# Binding the exposed strand of ferrous iron transport protein A

An exposed β-strand offers backbone hydrogen bonds to almost any partner strand, so a selective binder must also match the side chains around it. On ferrous iron transport protein A from a Clostridiales bacterium, these mix small and hydrophobic residues with positively charged ones. The problem is to cover the nonpolar surface while accommodating the charges.

Target sequence: MTLYDAPVGGCYRVVAIYSKPSLKLRLSALGLTKGAQVTVLSRGRSAVVFRVRGARYAAAKGAASCVILSQTRR

Starting 78-residue minibinder: PPPPEEKTMEELKEPTGSRRLEFDPERGILILYILKDFLENANEYDKRVLQVLIARIIKENGGEEVIIEIRAVKPNEQ

Predicted structure:
């Protein structure tokens, strides 16, 4: 599942980012790196709001769709 | 030219606070300042308001790869 598709209110772990290098660098610089924990705070049609490393961000659908998440347990 | 559909948005009198938008060239992201009290007390309507604002910023700033930091601010820092 992707950062854009993940249910709101959940806590997830980043599995991978599949994007062109420039976007991957920007996402990684926020802390969206393999194994990082991410909390999804809200979702709209154009963006998802999430928290990583204590900071709150909104990522547009295209950027958020590149971030692959798994549930933190199991 | 067609009439501006949101020309009266100059009010920008949003319950979200000052609504300042800055660009951080080092990270390639936008920074949106929102009142801390708004973020902490947002009901479902308020969350929709924030999503509408985010959608507008995304549309105006390059679309599907836009990233915004939402930074909480207090109305008085004295």
């Amino acid at each position: 599942m992707t950062l854009y598709d993940a249910p709101v209110g959940g806590c997830y772990r980043v599995v991978a980012i599949y994007s062109k290098p420039s976007l991957k660098l920007r996402l990684s610089a926020l802390g969206l790196t393999k194994g990082a924990q991410v909390t999804v705070l809200s979702r709209g049609r154009s963006a998802v709001v999430f928290r990583v490393r204590g900071a709150r961000y909104a990522a547009a659908k295209g950027a958020a769709s590149c971030v692959i998440l798994s549930q933190t347990r199991r | 030219p067609p009439p501006p559909e949101e020309k009266t948005m100059e009010e920008l009198k949003e319950p979200t606070g000052s609504r300042r938008l800055e660009f951080d060239p080092e990270r390639g992201i936008l920074i949106l300042y929102i009142l801390k009290d708004f973020l902490e007390n947002a009901n479902e309507y308020d969350k929709r308001v924030l999503q509408v604002l985010i959608a507008r910023i995304i549309k105006e700033n390059g679309g599907e790869e836009v990233i915004i930091e939402i930074r909480a601010v207090k109305p008085n820092e004295q």

The structures and binding effects described here, however plausible, are computed and have not been measured.

In the starting model, binder residues Val66, Ile68 and Ile70 pair through their backbones with target Ala60, Ala58 and Arg56. The binder's helix 3 lies beside this pairing, and the loop leading into its strand 3 meets target Lys20, Leu23 and Arg26. Each mutant is built on, and compared with, the best design so far, called the baseline. Mutations always refer to the binder.

## Helix 3 and the pairing strand

The I54L+E69D mutant is predicted to bind about as well as the baseline and is not kept. In helix 3, Leu54 retains isoleucine's contact with target Ala58 and also reaches Ala47, while Asp69 in strand 3 stays against target Tyr57. Elsewhere, binder Glu65 gains a salt bridge to target Arg26, but binder Ile29 and Ile67 lose target Leu30. These gains and losses may offset each other.

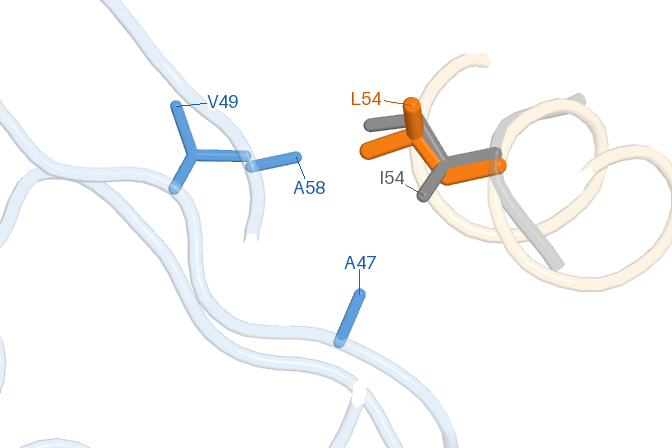
I54L beside target Ala47, Val49 and Ala58, with the old side chain gray, the new one orange and target residues blue. Only one of the repeated predictions is pictured each time, with dashes for its possible hydrogen bonds; the description keeps to bonds found in a majority of the models.

The S18N+V49I mutant shows better predicted binding and becomes the baseline. Neither binder position, 18 in a loop or 49 in helix 3, touches the target steadily before or after. Their contacts do not explain the gain, and neither mutation can be credited alone.

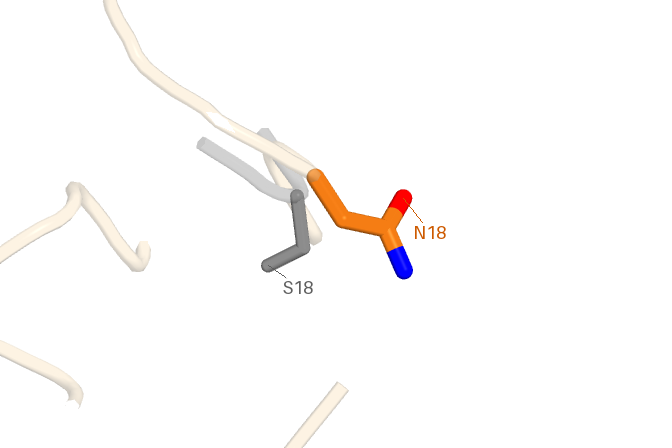
S18N, with no target residue close enough to be drawn.

With E64S+I70T, the modelled grip on the target loosens. Ser64 keeps the loop's backbone bonds to target Gly62 and Ala63, but loses the packing and additional hydrogen bond that Glu64 makes with Gly62. Thr70 remains paired with target Arg56 but no longer reaches Val49. Either the shorter loop residue or the smaller, more polar strand residue could be responsible.

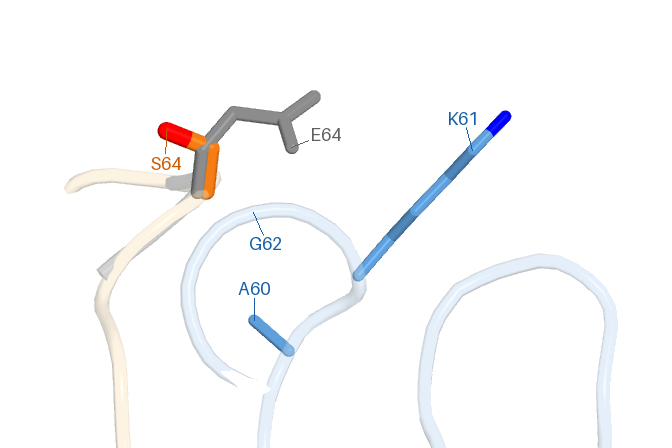
E64S beside target Ala60, Lys61 and Gly62.

The I54A+E69W mutant is predicted to be a far weaker binder than the baseline. Ala54 only grazes target Ala47 and Ala58, while Trp69 still lies against Tyr57. Among other shifts, binder Ile58 trades target Ser46 for Ala47, and binder Ile67 loses target Arg26. Thinner hydrophobic packing and a bulky ring replacing a carboxylate are both plausible causes.

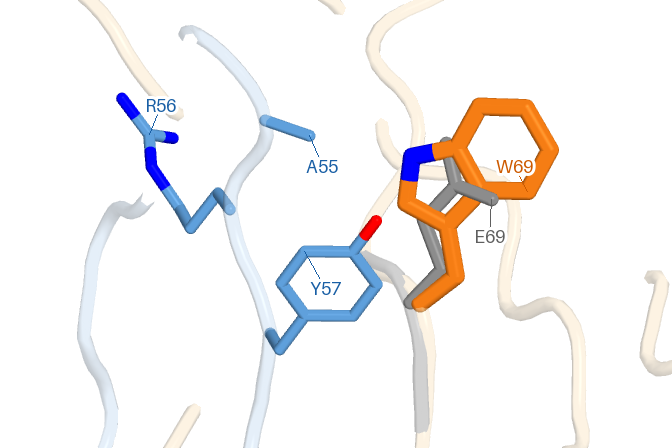
E69W beside target Ala55, Arg56 and Tyr57.

## The acidic loop and the surrounding packing

The E64N+E65Q mutant shows poorer computed binding. Asn64 still touches target Gly62 but lacks glutamate's additional hydrogen bond to it. Gln65 keeps the contacts with target Leu23 and Arg26 but cannot form the salt bridge to Lys20, and binder Gln51 loses contact with target Arg43. Removing negative charge beside a basic patch is a likely cost.

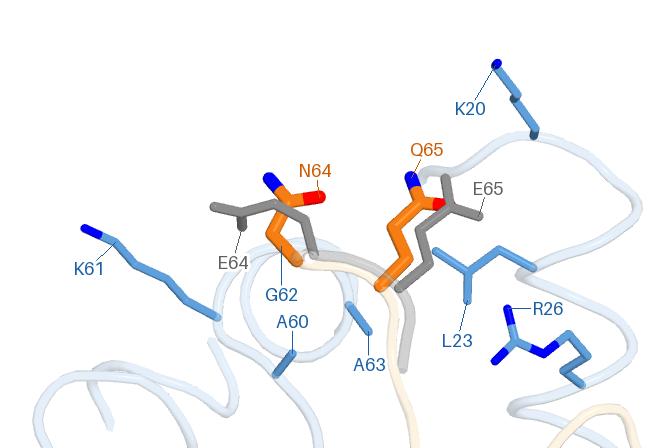
E64N+E65Q among target residues including Lys20, Leu23, Arg26 and Gly62.

L39Y loosens the predicted grip. In the binder's helix 2, tyrosine rests against target Arg56 just as leucine does. The larger, more polar ring finds no new partner, and the contacts do not reveal why it fares worse.

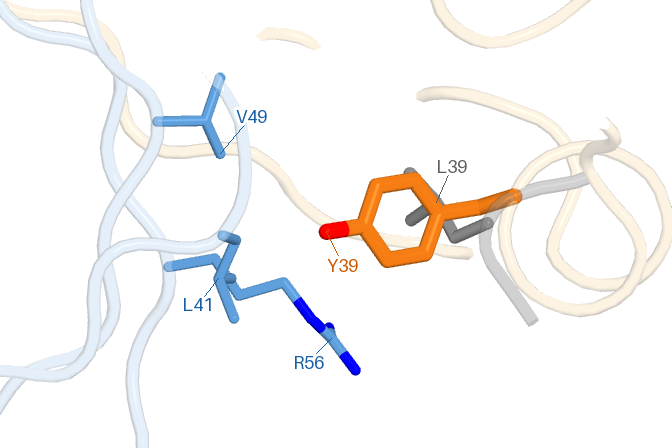
L39Y beside target Leu41, Val49 and Arg56.

The E65S mutant, set against the baseline, is a weaker binder in the model. The backbone hydrogen bond to target Arg26 survives, but the salt bridge to Lys20 and the packing against Leu23 both disappear. This single mutation suggests that Glu65 contributes through its side chain, which supplies both charge and reach.

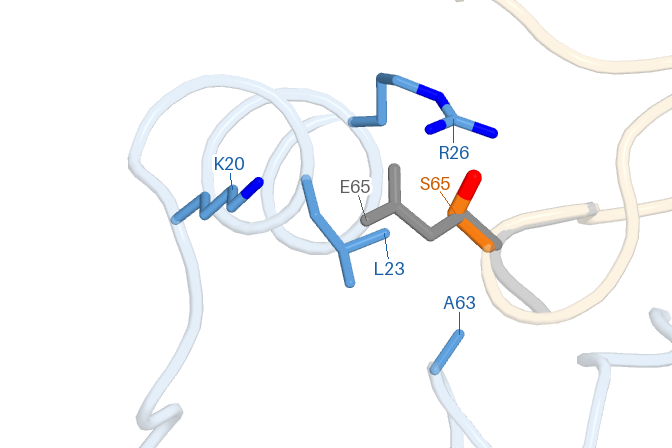
E65S beside target Lys20, Leu23, Arg26 and Ala63.

The I54M mutant shows poorer predicted binding. Methionine keeps the contact with target Ala58 and extends to target Val49, while binder Gln51 loses target Arg43. A long, flexible chain may fit less well here than compact isoleucine, even though it touches more of the target.

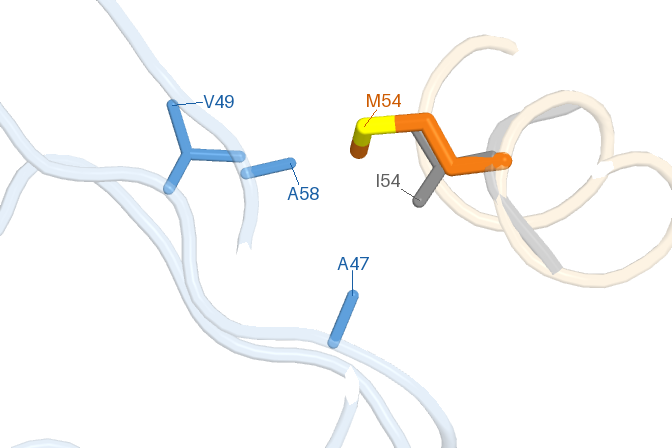
I54M beside target Ala47, Val49 and Ala58.

With E69A, the computed grip loosens. Alanine still touches target Tyr57, so no partner is lost. Because aspartate is tolerated in the earlier double mutant, the missing carboxylate is a possible cause, although no salt bridge is seen from this position.

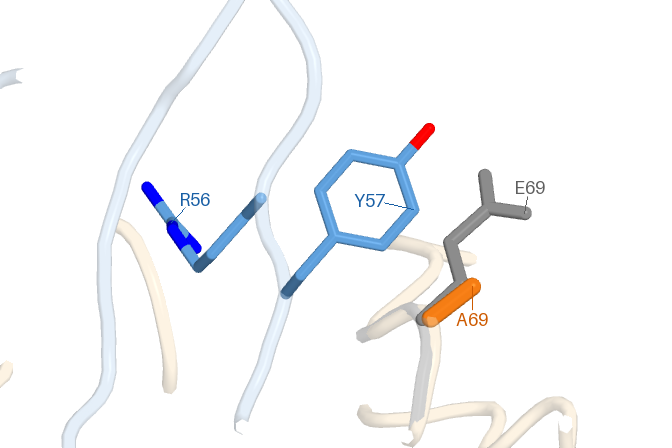
E69A beside target Arg56 and Tyr57.

The G28P mutant is expected to bind as well as the baseline, which stays unchanged. Proline in the binder's strand 2 preserves glycine's backbone hydrogen bond to target Arg26 and adds packing against that residue. The ring appears to be accommodated without a net benefit.

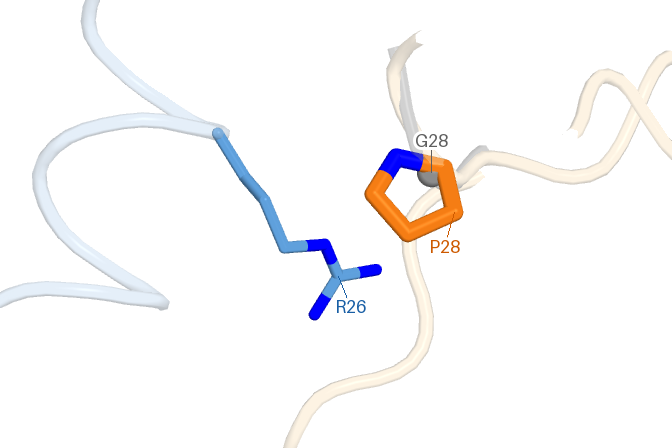
G28P beside target Arg26.

The E65Q+I70L mutant shows poorer modelled binding. Leu70 reproduces isoleucine's contacts with target Val49 and Arg56, whereas Gln65 again retains Leu23 but gives up the salt bridge to Lys20. The lost charge is the more visible explanation, though leucine's lower preference for strands may also matter.

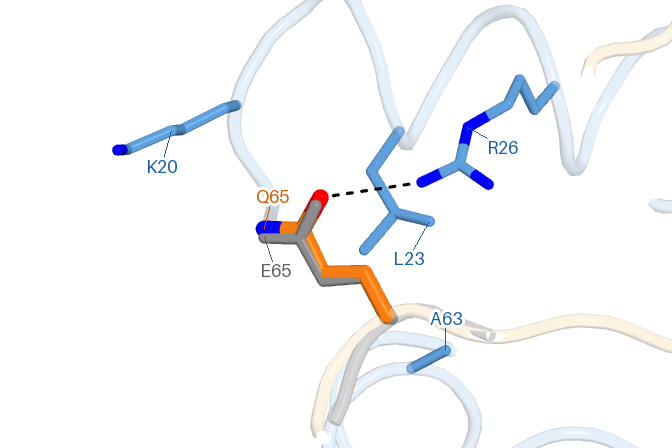
E65Q beside target Lys20, Leu23, Arg26 and Ala63.

I58M+E65I loosens the predicted grip. In helix 3, Met58 leaves target Ser46 and spreads over Ala47, Ala58 and Ala59 while keeping Ala60. Ile65 loses both Lys20 and Leu23, holding only the backbone bond to Arg26. Binder Ile29 also gains target Tyr57, and binder Leu39 loses target Arg56. The broader hydrophobic coverage apparently fails to make up for these losses.

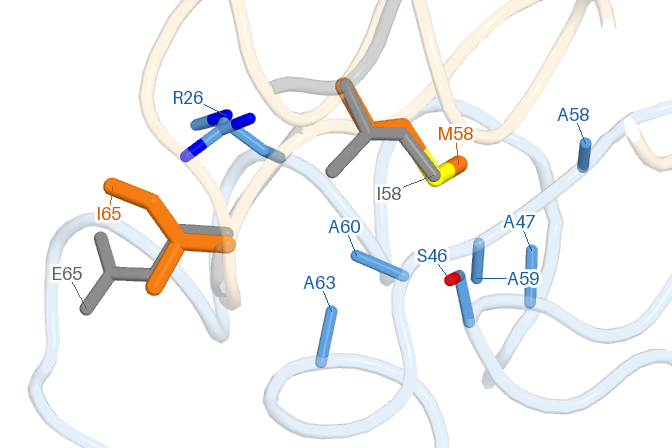
I58M+E65I among target residues including Arg26, Ser46, Ala47, Ala58 and Ala60.

## The N-terminus, strand 3 and helix 3

The P1N mutant is predicted to be a stronger binder and becomes the baseline, joining S18N+V49I. Neither proline nor asparagine at the binder's N-terminus makes a lasting contact with the target, so the contacts leave this improvement unexplained.

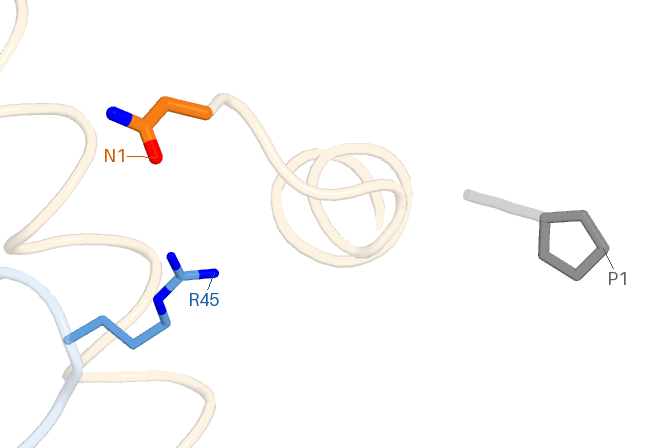
P1N near target Arg45, with the old binder laid onto the new pose.

The I68L+E69S mutant shows poorer computed binding. Leu68 keeps the backbone pairing with target Ala58 and adds packing there. Ser69 stays against target Tyr57, which binder Ile70 now touches too. The decline fits a preference for an acid at position 69, but an effect of leucine on the strand cannot be excluded.

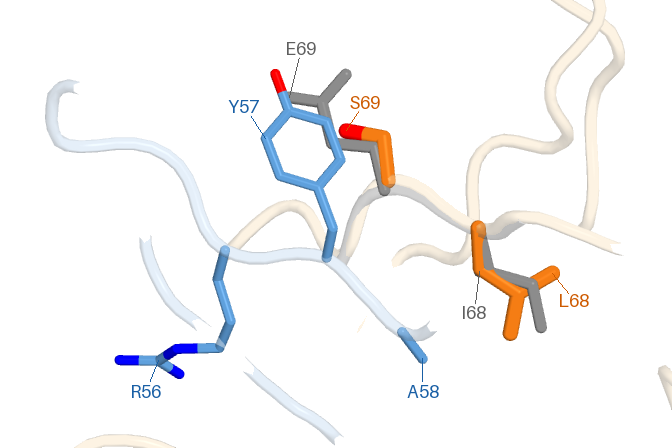
I68L+E69S beside target Arg56, Tyr57 and Ala58.

With P15A+Q51L, the modelled grip tightens, and both mutations enter the baseline. Position 15, in the binder's helix 1, has no steady target contact with either residue. Leu51 gives up glutamine's hydrogen bonds to target Ser42 and the Gly44 backbone but still lies against Arg43 and Gly44. Leucine may be cheaper to bury there than a polar amide, and alanine may steady helix 1, but the two effects are not separated.

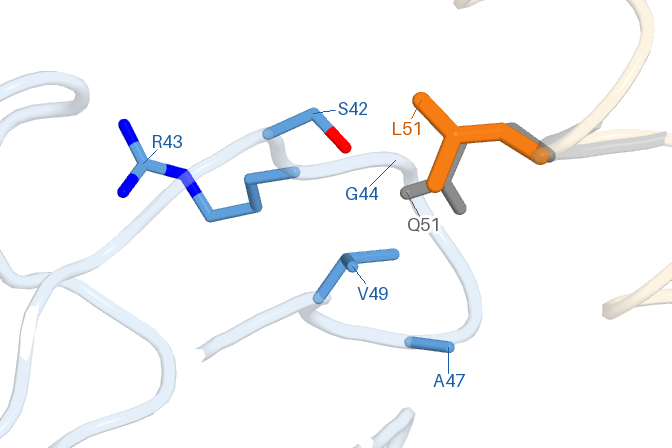
Q51L beside target Ser42, Arg43, Gly44, Ala47 and Val49.

The E69D mutant, set against the baseline, is an equivalent binder by prediction and is not kept. Aspartate maintains the contact with target Tyr57, while binder Ile70 gains Tyr57 and binder Ile29 loses target Leu30. Both mutants with Asp69 hold level, whereas those with alanine, serine or tryptophan decline, which suggests that charge matters more than length here.

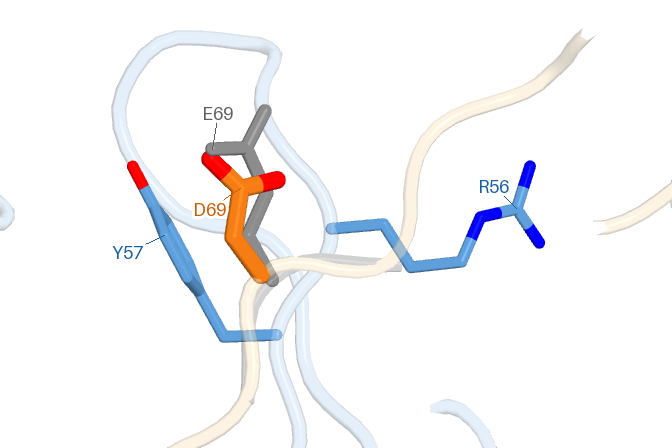
E69D beside target Arg56 and Tyr57.

## What the target wants from a binder

The best design carries P1N+P15A+S18N+V49I+Q51L. It has a confidently modelled interface and is predicted to bind far better than the starting design, although only Leu51 among its new residues steadily touches the target.

Final sequence: NPPPEEKTMEELKEATGNRRLEFDPERGILILYILKDFLENANEYDKRILLVLIARIIKENGGEEVIIEIRAVKPNEQ

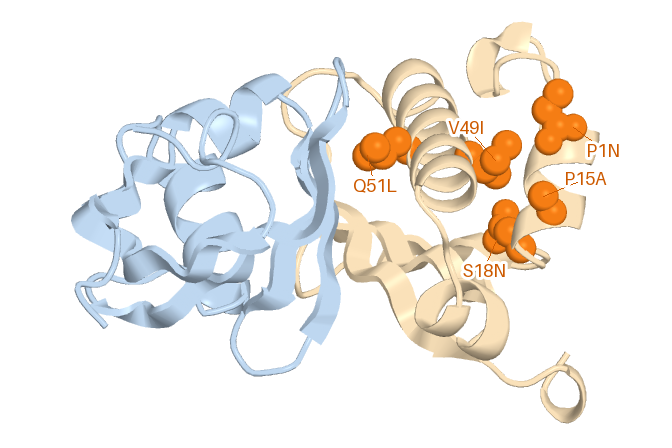
The final complex, with the target pale blue, the binder pale orange and side chains that differ from the start as orange spheres.

The predictions favor keeping the backbone pairing of binder Val66, Ile68 and Ile70 with target Ala60, Ala58 and Arg56, supported by hydrophobic side chains. Binder Ile70 covers target Val49, Ile54 covers Ala58, Ile58 covers Ala60, and Leu39 rests against Arg56. Binder Ile29 and Ile67 meet the target helix at Leu30 and Leu27, respectively. Leucine at binder position 51 suits target Arg43 and Gly44, at least alongside P15A.

They also favor acids at binder position 65, where glutamate reaches target Lys20 and Leu23, and at position 69, where glutamate or aspartate lies against target Tyr57. Glu64, against target Gly62, is worth keeping too, though it is never changed alone.

The changes to avoid, on these predictions, are neutral residues at binder positions 65 and 69, methionine at 54, tyrosine at 39, and possibly small residues at 54 and 70. Added contacts do not reliably improve predicted binding, and positions that never steadily touch the target can still affect it.